Biochemist: How does the starting nanobody sit on its target, an OmpA family protein from Acinetobacter?

The target sequence is: MEKLSVQGHSDNIGSEEFNHQLSEQRAQSVANIALKHGFSKDNIQAIGYGSSKPIKSNDTEEGRSENRRVSIIIVP

The starting nanobody is: QVQLQESGGGLVQPGGSLRLSCAASGSTISIAFVGWYRQAPGKQREPVAISFTPGLTRYAEPVKGRFTISRDNAQNKVYLQMNSLKPEDTAVYYCWLFNYNTLEESWGQGTQVTVSS

Structure prediction before any mutation:
Amino acid sequence: MEKLSVQGHSDNIGSEEFNHQLSEQRAQSVANIALKHGFSKDNIQAIGYGSSKPIKSNDTEEGRSENRRVSIIIVP
Amino acid sequence: QVQLQESGGGLVQPGGSLRLSCAASGSTISIAFVGWYRQAPGKQREPVAISFTPGLTRYAEPVKGRFTISRDNAQNKVYLQMNSLKPEDTAVYYCWLFNYNTLEESWGQGTQVTVSS
Repeated sequence: MEKLSVQGHSDNIGSEEFNHQLSEQRAQSVANIALKHGFSKDNIQAIGYGSSKPIKSNDTEEGRSENRRVSIIIVP
Repeated sequence: QVQLQESGGGLVQPGGSLRLSCAASGSTISIAFVGWYRQAPGKQREPVAISFTPGLTRYAEPVKGRFTISRDNAQNKVYLQMNSLKPEDTAVYYCWLFNYNTLEESWGQGTQVTVSS
């Protein structure tokens, strides 16, 4: 049975603590929508990573915008 | 602004098939949950098929095995293939999109599906 990992991410603007909390809140908001639409609570988790996992440079607004994201991963 | 435009509804005999299409603009479907809901006269809007990712889809029990949701990321479209249609499938069908980066929920205007002999 497949599970969802909802992973929140931020850019590096602001404190590490603020970014972790923001990314976790974003992940939880997405997870809540999945639950509302029938996904099982036992098969979903929400995790905030703050700015710790950038996919683009935080030195440009374009890169920061791509880092401000939610990733959804299917976990076996 | 996200806009969703449904098409493909109509009148069909029991046992027939229809394919609904939803063209999305203002959001790429690759960063979204997408789905189809329906509302029959006098009833609440209910989920029909939801794609959380391309690999993870949920169907309402009455439509399992008969309906298939799919995505075309290149054209930014969502489809609902409806086979073996029954009179109880008669409803207005709505496209639904939730952009999980912006946390923005969007609905189409709906397309009528009527299954009648």

Structural biologist: It covers a largely hydrophobic patch. The binder's Phe33, Trp96 and Phe98 lie against a target helix bearing Val30, Ile33 and His37. CDR2 reaches the target's Phe39 loop and neighbouring strands, while CDR3 hydrogen-bonds to target Arg26 and Val70. Numbering is sequential along each chain, with no antibody scheme. Every structure here, and every gain, loss or tie, is computed rather than measured.

Biochemist: Taking that design as the baseline, what does leucine in place of the binder's Phe33 do?

Structural biologist: This CDR1 ring rests on the target's Val30, Ile33, Ala34 and Ile72. The modelled interaction gets weaker. Leucine keeps only Val30 and Ile33, and several neighbouring contacts shift. It probably cannot span helix and strand as the ring does.

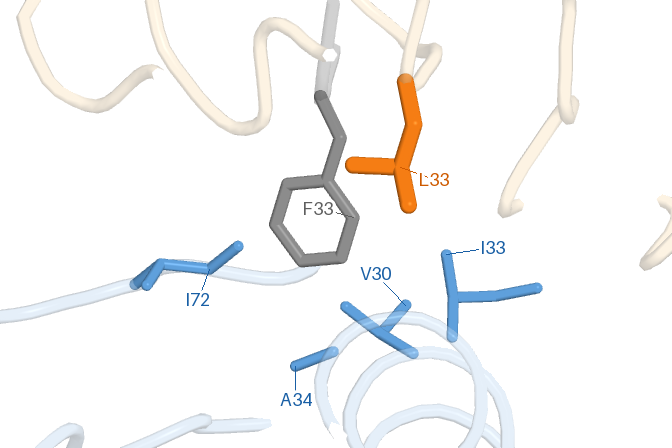
Leucine in place of Phe33, with the old side chain gray, the new one orange, and target Val30, Ile33, Ala34 and Ile72 blue. The close-ups each come from a single predicted structure, whose polar contacts are dashed; the discussion ignores those that don't recur across predictions.

Biochemist: What about tryptophan in place of Arg58, with tyrosine in place of Phe98?

Structural biologist: Arg58 in CDR2 leans on target Phe39, and Phe98 in CDR3 on target Val30 and Ile33. This mutant has a weaker modelled interaction. Tyrosine keeps the helix contacts, but tryptophan leaves Phe39 and only grazes target His37 and Gly38. That loss may matter, though this pair alone cannot assign blame.

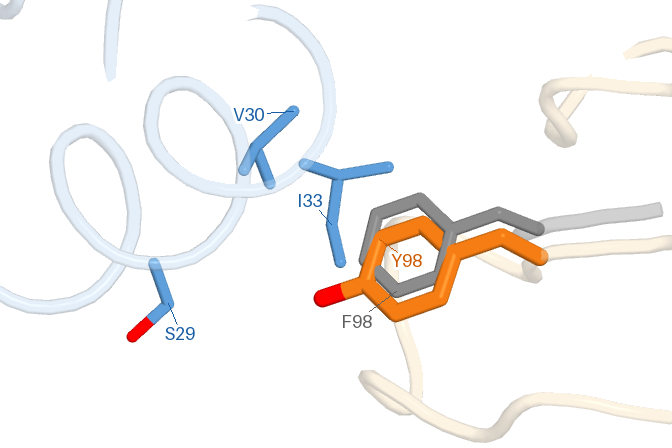
Tyrosine in place of Phe98, beside target Ser29, Val30 and Ile33.

Biochemist: And tyrosine in place of Phe98 by itself, on those same helix residues?

Structural biologist: The modelled interaction is about unchanged. The ring still meets target Val30 and Ile33, so the hydroxyl seems tolerated, which points to Trp58 as the previous mutant's problem. The baseline keeps Phe98.

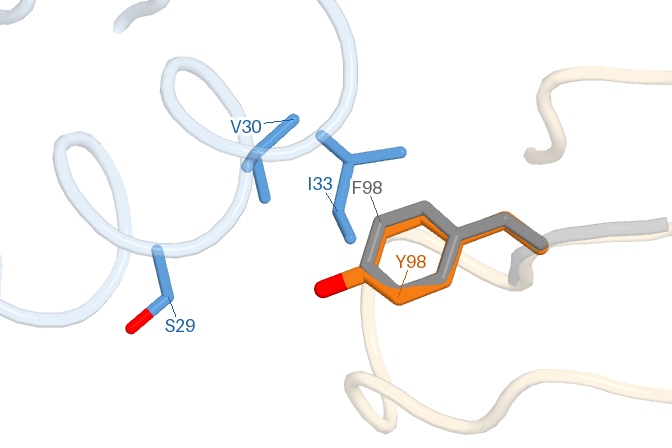
Tyrosine in place of Phe98, with target Ser29, Val30 and Ile33.

Biochemist: Suppose CDR2 has valine in place of both Ile50 and Leu56.

Structural biologist: Ile50 touches target His37, while Leu56 sits among target Glu2, Leu4, Phe39 and Ile74. The modelled interaction gets stronger, and this becomes the baseline. Val56 keeps those partners and Val50 eases away from His37. The binder's Phe52 now reaches His37, and its Arg58 forms a salt bridge with Glu2. Smaller side chains may let their neighbours settle, but neither substitution can take sole credit.

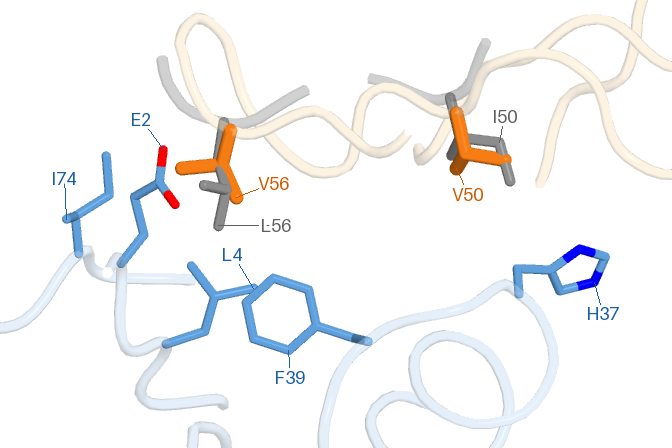
Valine in place of Leu56 and Ile50, with target Glu2, Leu4, His37, Phe39 and Ile74.

Biochemist: What happens with isoleucine in place of both Val50 and Val56?

Structural biologist: Val50 skims target His37, and Val56 occupies the patch around target Leu4 and Phe39. Enlarging both weakens the modelled interaction. Their own partners stay the same, but His37 loses the binder's Phe52 and gains a hydrogen bond from its Glu105. The extra bulk may disturb the fit nearby.

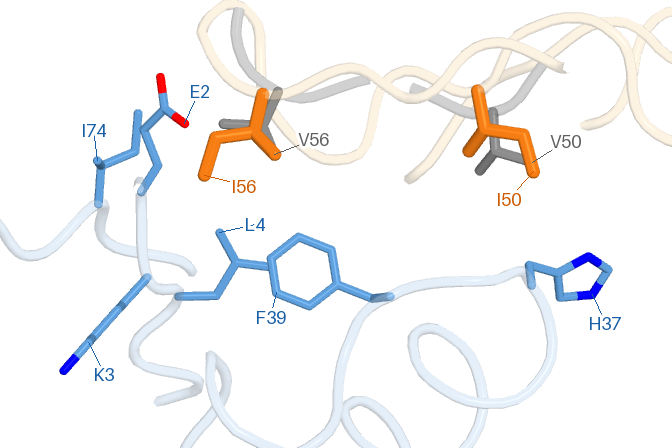
Isoleucine in place of Val56 and Val50, with target Glu2, Leu4, His37, Phe39 and Ile74.

Biochemist: How about serine in place of Thr53?

Structural biologist: That CDR2 threonine contacts Ile72 on a target strand. The modelled interaction stays much the same. Serine gives up Ile72 and just brushes target Ile74, suggesting that threonine's contact contributes little. The baseline keeps Thr53.

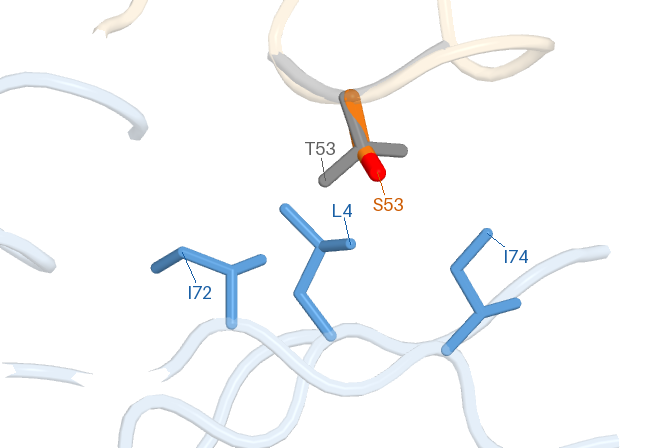
Serine in place of Thr53, near target Leu4, Ile72 and Ile74.

Biochemist: And glutamine in place of Trp96?

Structural biologist: Trp96, in CDR3, lies against Ile33 and His37 of the target helix. The modelled interaction gets far weaker. Glutamine finds no lasting contact with the target. A flexible, polar side chain presumably cannot replace the broad face of an indole.

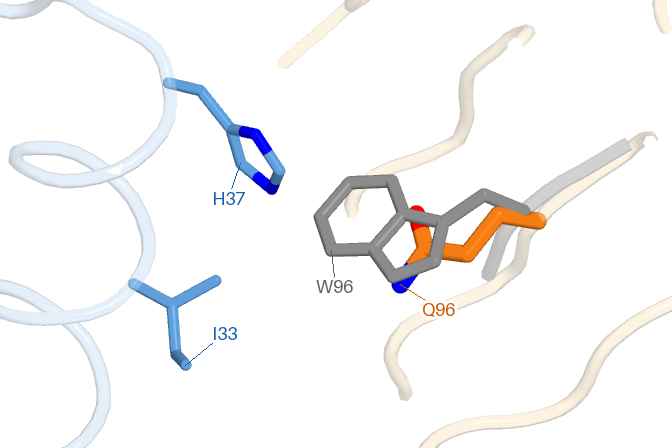
Glutamine in place of Trp96, with target Ile33 and His37.

Biochemist: What of alanine in place of Val50, plus tryptophan in place of Phe98?

Structural biologist: Val50 has only a glancing contact with target His37, and Phe98 covers target Val30 and Ile33. There is little change in the modelled interaction, so neither is kept. Alanine sits against His37, tryptophan retains the phenylalanine's partners, and binder Arg58 gains target Gly38. Position 98 seems to accept various aromatics, although opposing effects could be cancelling.

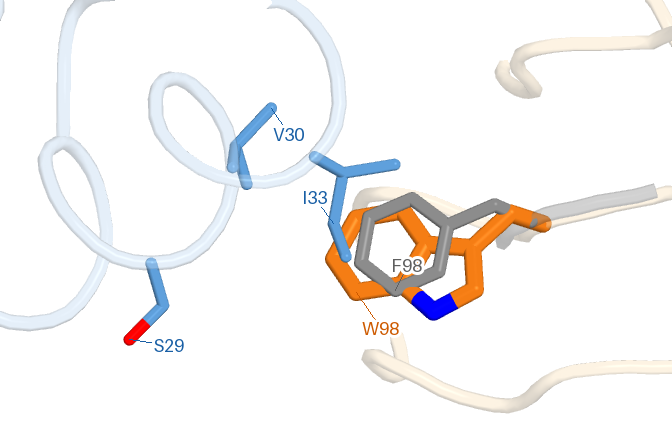
Tryptophan in place of Phe98, beside target Ser29, Val30 and Ile33.

Biochemist: What does serine in place of Val50 do, at that light contact with target His37?

Structural biologist: It makes the modelled interaction stronger, and Ser50 joins the baseline. Serine also only grazes His37, while binder Arg58 picks up target Gly38. A small polar group may suit the histidine's surroundings. But the Gly38 contact also appears in the previous mutant without a gain, so the contacts don't fully explain this.

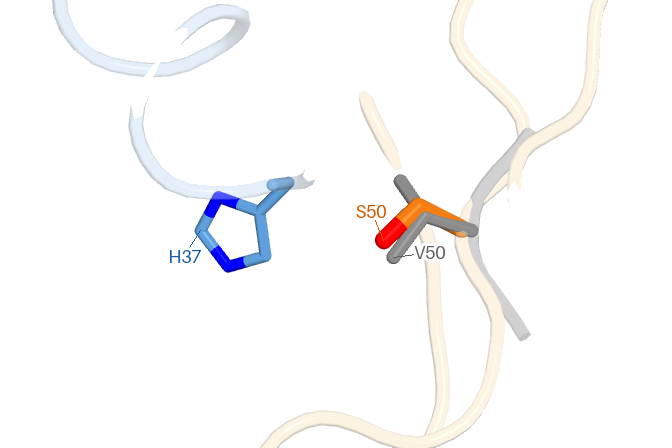
Serine in place of Val50, next to target His37.

Biochemist: Consider isoleucine in place of Val56, with lysine in place of Arg58.

Structural biologist: Val56 meets target Glu2, Leu4, Phe39 and Ile74. Arg58 pairs with Glu2 and lies along target Gly38 and Phe39. The modelled interaction comes out weaker. The packing survives, and binder Thr53 even gains target Ile74, but lysine makes no salt bridge. Arginine's longer reach may matter, though isoleucine could share the blame.

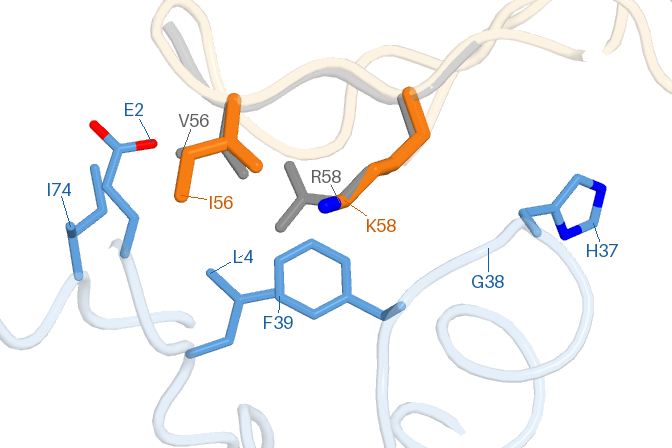
Isoleucine in place of Val56 and lysine in place of Arg58, with target Glu2, Leu4, Gly38, Phe39 and Ile74.

Biochemist: And isoleucine in place of Ser50, aspartate in place of Tyr100 and phenylalanine in place of Leu103?

Structural biologist: Ser50 skims target His37. In CDR3, Tyr100 covers target Val30, Val70 and Ile72, while Leu103 brushes target Ser29 and Val30. The modelled interaction becomes much weaker, and the nanobody cannot be placed reliably, so there are no new contacts to read. A charge facing that hydrophobic patch is a plausible cause, but the substitutions cannot be separated.

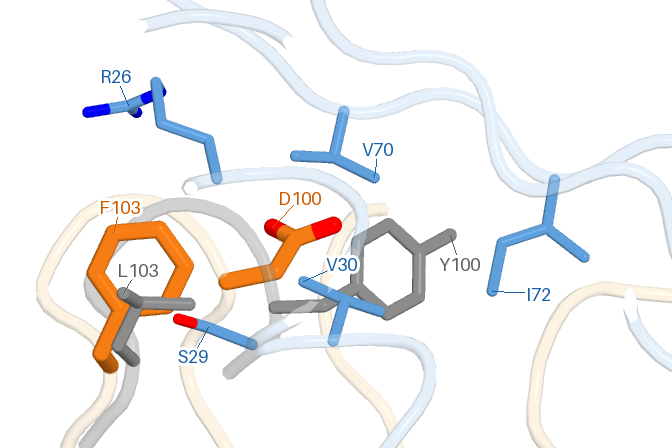
Aspartate in place of Tyr100 and phenylalanine in place of Leu103, with target Arg26, Ser29, Val30, Val70 and Ile72.

Biochemist: What about alanine in place of Phe33, with proline in place of Leu103?

Structural biologist: Phe33 links the target helix to target Ile72, and Leu103 sits lightly by target Ser29 and Val30. The result is a far weaker modelled interaction. Alanine makes no stable contact, proline just reaches Ser29, and CDR2 contacts rearrange. Losing the central ring is the likely cost, in line with the leucine mutant, though proline may also distort CDR3.

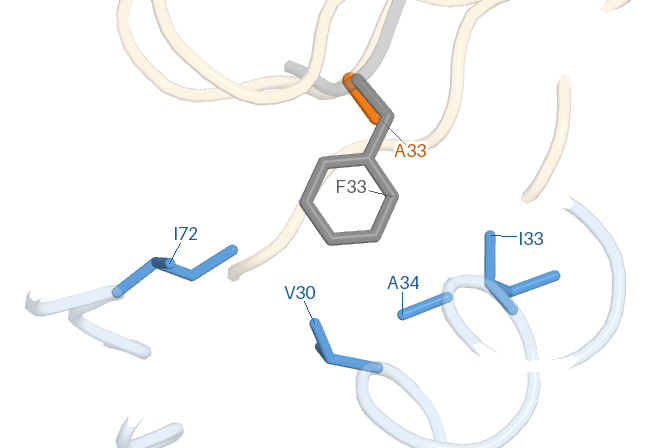
Alanine in place of Phe33, with target Val30, Ile33, Ala34 and Ile72.

Biochemist: How does asparagine in place of Arg58 fare?

Structural biologist: Arginine supplies the salt bridge to target Glu2 and rests against target Gly38 and Phe39. The modelled interaction weakens. Asparagine manages only faint contact with target His37 and Gly38. Together with the tryptophan and lysine mutants, this suggests the site favors arginine's combination of length and a broad charged tip.

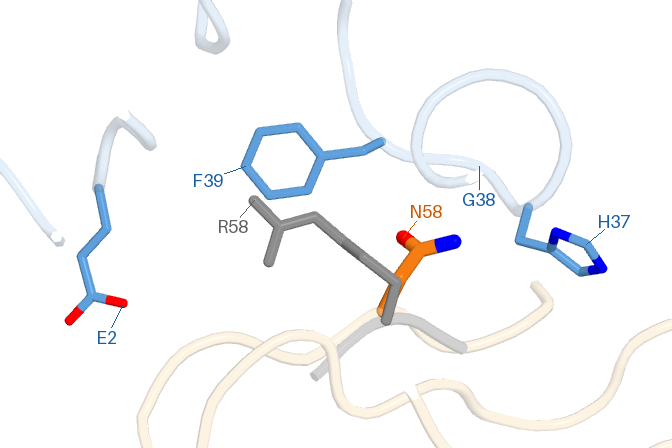
Asparagine in place of Arg58, with target Glu2, His37, Gly38 and Phe39.

Biochemist: And histidine in place of Tyr100, with isoleucine in place of Leu103?

Structural biologist: Tyr100 lies over target Val30, Val70 and Ile72, with Leu103 at the margin by target Ser29 and Val30. Here the modelled interaction is weaker. Histidine keeps Val30 and Ile72 but trades packing against Val70 for a hydrogen bond to its backbone. Isoleucine remains marginal, also brushing target Arg26. The patch may prefer the larger ring, although that substitution is not isolated.

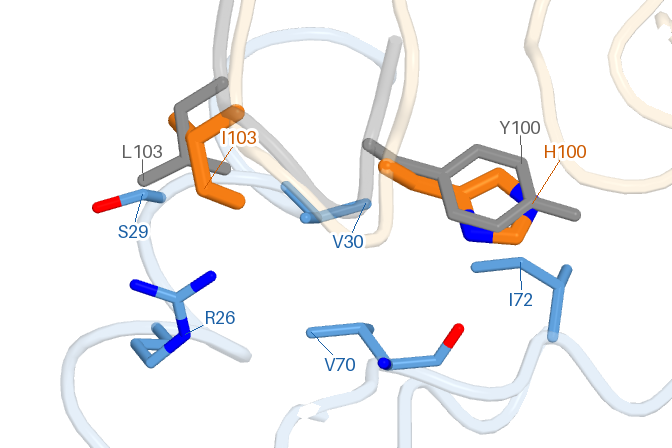
Histidine in place of Tyr100 and isoleucine in place of Leu103, with target Arg26, Ser29, Val30, Val70 and Ile72.

Biochemist: What about serine in place of Ile31, tyrosine in place of Phe52 and valine in place of Thr53?

Structural biologist: Ile31 in CDR1 has no regular target partner. Phe52 touches target Ala34, His37 and Phe39, and Thr53 touches target Ile72. The modelled interaction gets stronger, and all three enter the baseline.

Ser31 stays out of contact. Tyr52 still rests on Ala34 and Phe39 and hydrogen-bonds to the backbone of His37 and Phe39, while Val53 adds target Ile74. The binder's Ser50 and Glu105 gain hydrogen bonds to His37, and Glu105 forms a salt bridge with target Lys36. Meanwhile, binder Arg58 loses target Gly38, and binder Trp96 loses target Ile33. The new polar bonds and wider strand coverage plausibly help, but the credit belongs to the set.

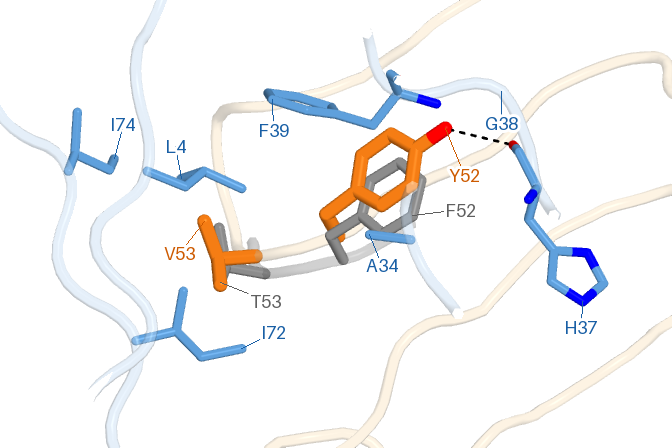
Tyrosine in place of Phe52 and valine in place of Thr53, with target Ala34, His37, Phe39, Ile72 and Ile74.

Biochemist: What does tyrosine in place of Trp96 do?

Structural biologist: In this baseline, Trp96 touches only target His37. The modelled interaction gets far weaker. Tyrosine keeps that contact, but the binder's Phe33 gains His37 and loses target Val30, Ala34 and Ile72. Tryptophan may therefore also brace Phe33, a job for which tyrosine and glutamine both seem too small.

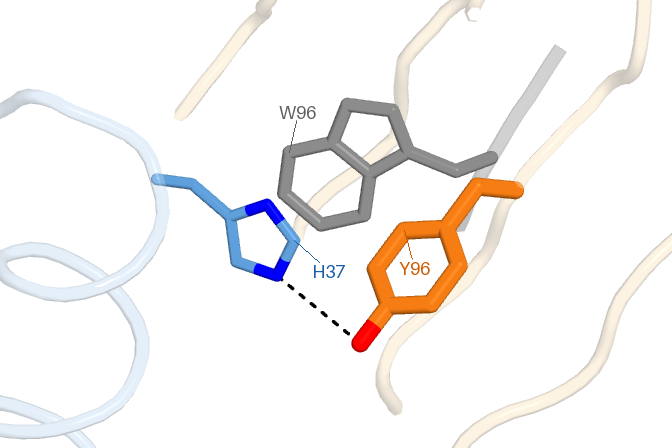
Tyrosine in place of Trp96, beside target His37.

Biochemist: Which design comes out best overall?

Structural biologist: The one carrying Ser31, Ser50, Tyr52, Val53 and Val56. Its modelled interaction is far stronger than the starting design's, and its interface is predicted with confidence.

Its sequence is: QVQLQESGGGLVQPGGSLRLSCAASGSTISSAFVGWYRQAPGKQREPVASSYVPGVTRYAEPVKGRFTISRDNAQNKVYLQMNSLKPEDTAVYYCWLFNYNTLEESWGQGTQVTVSS

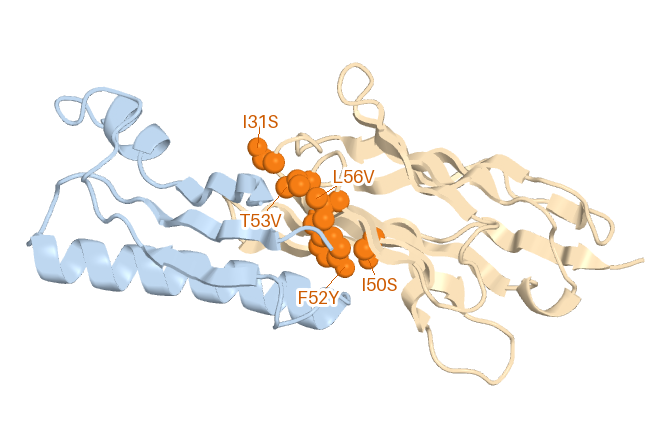
The whole final complex, with the target pale blue, the binder pale orange and the side chains that differ from the start as orange spheres.

Biochemist: So what does this target want from a binder?

Structural biologist: The predictions favor an aromatic core over the target's helix and adjacent strand: phenylalanine at binder position 33, tryptophan at 96 and probably tyrosine at 100, with more freedom in the ring at 98. In CDR2, they favor a small polar serine at 50 and arginine at 58 to reach target Glu2 and Phe39. They also favor compact valines at 53 and 56 and a tyrosine at 52 that bonds to the target backbone, though that evidence comes from combined substitutions. Hydrogen bonds from the binder's Tyr37, Asn101 and Glu105 complete the modelled interface, but no mutant tests those positions.

The predictions argue against shrinking Phe33 or Trp96 and against replacing Arg58. Less certainly, they discourage extra bulk at 50 and 56 and a charge at 100.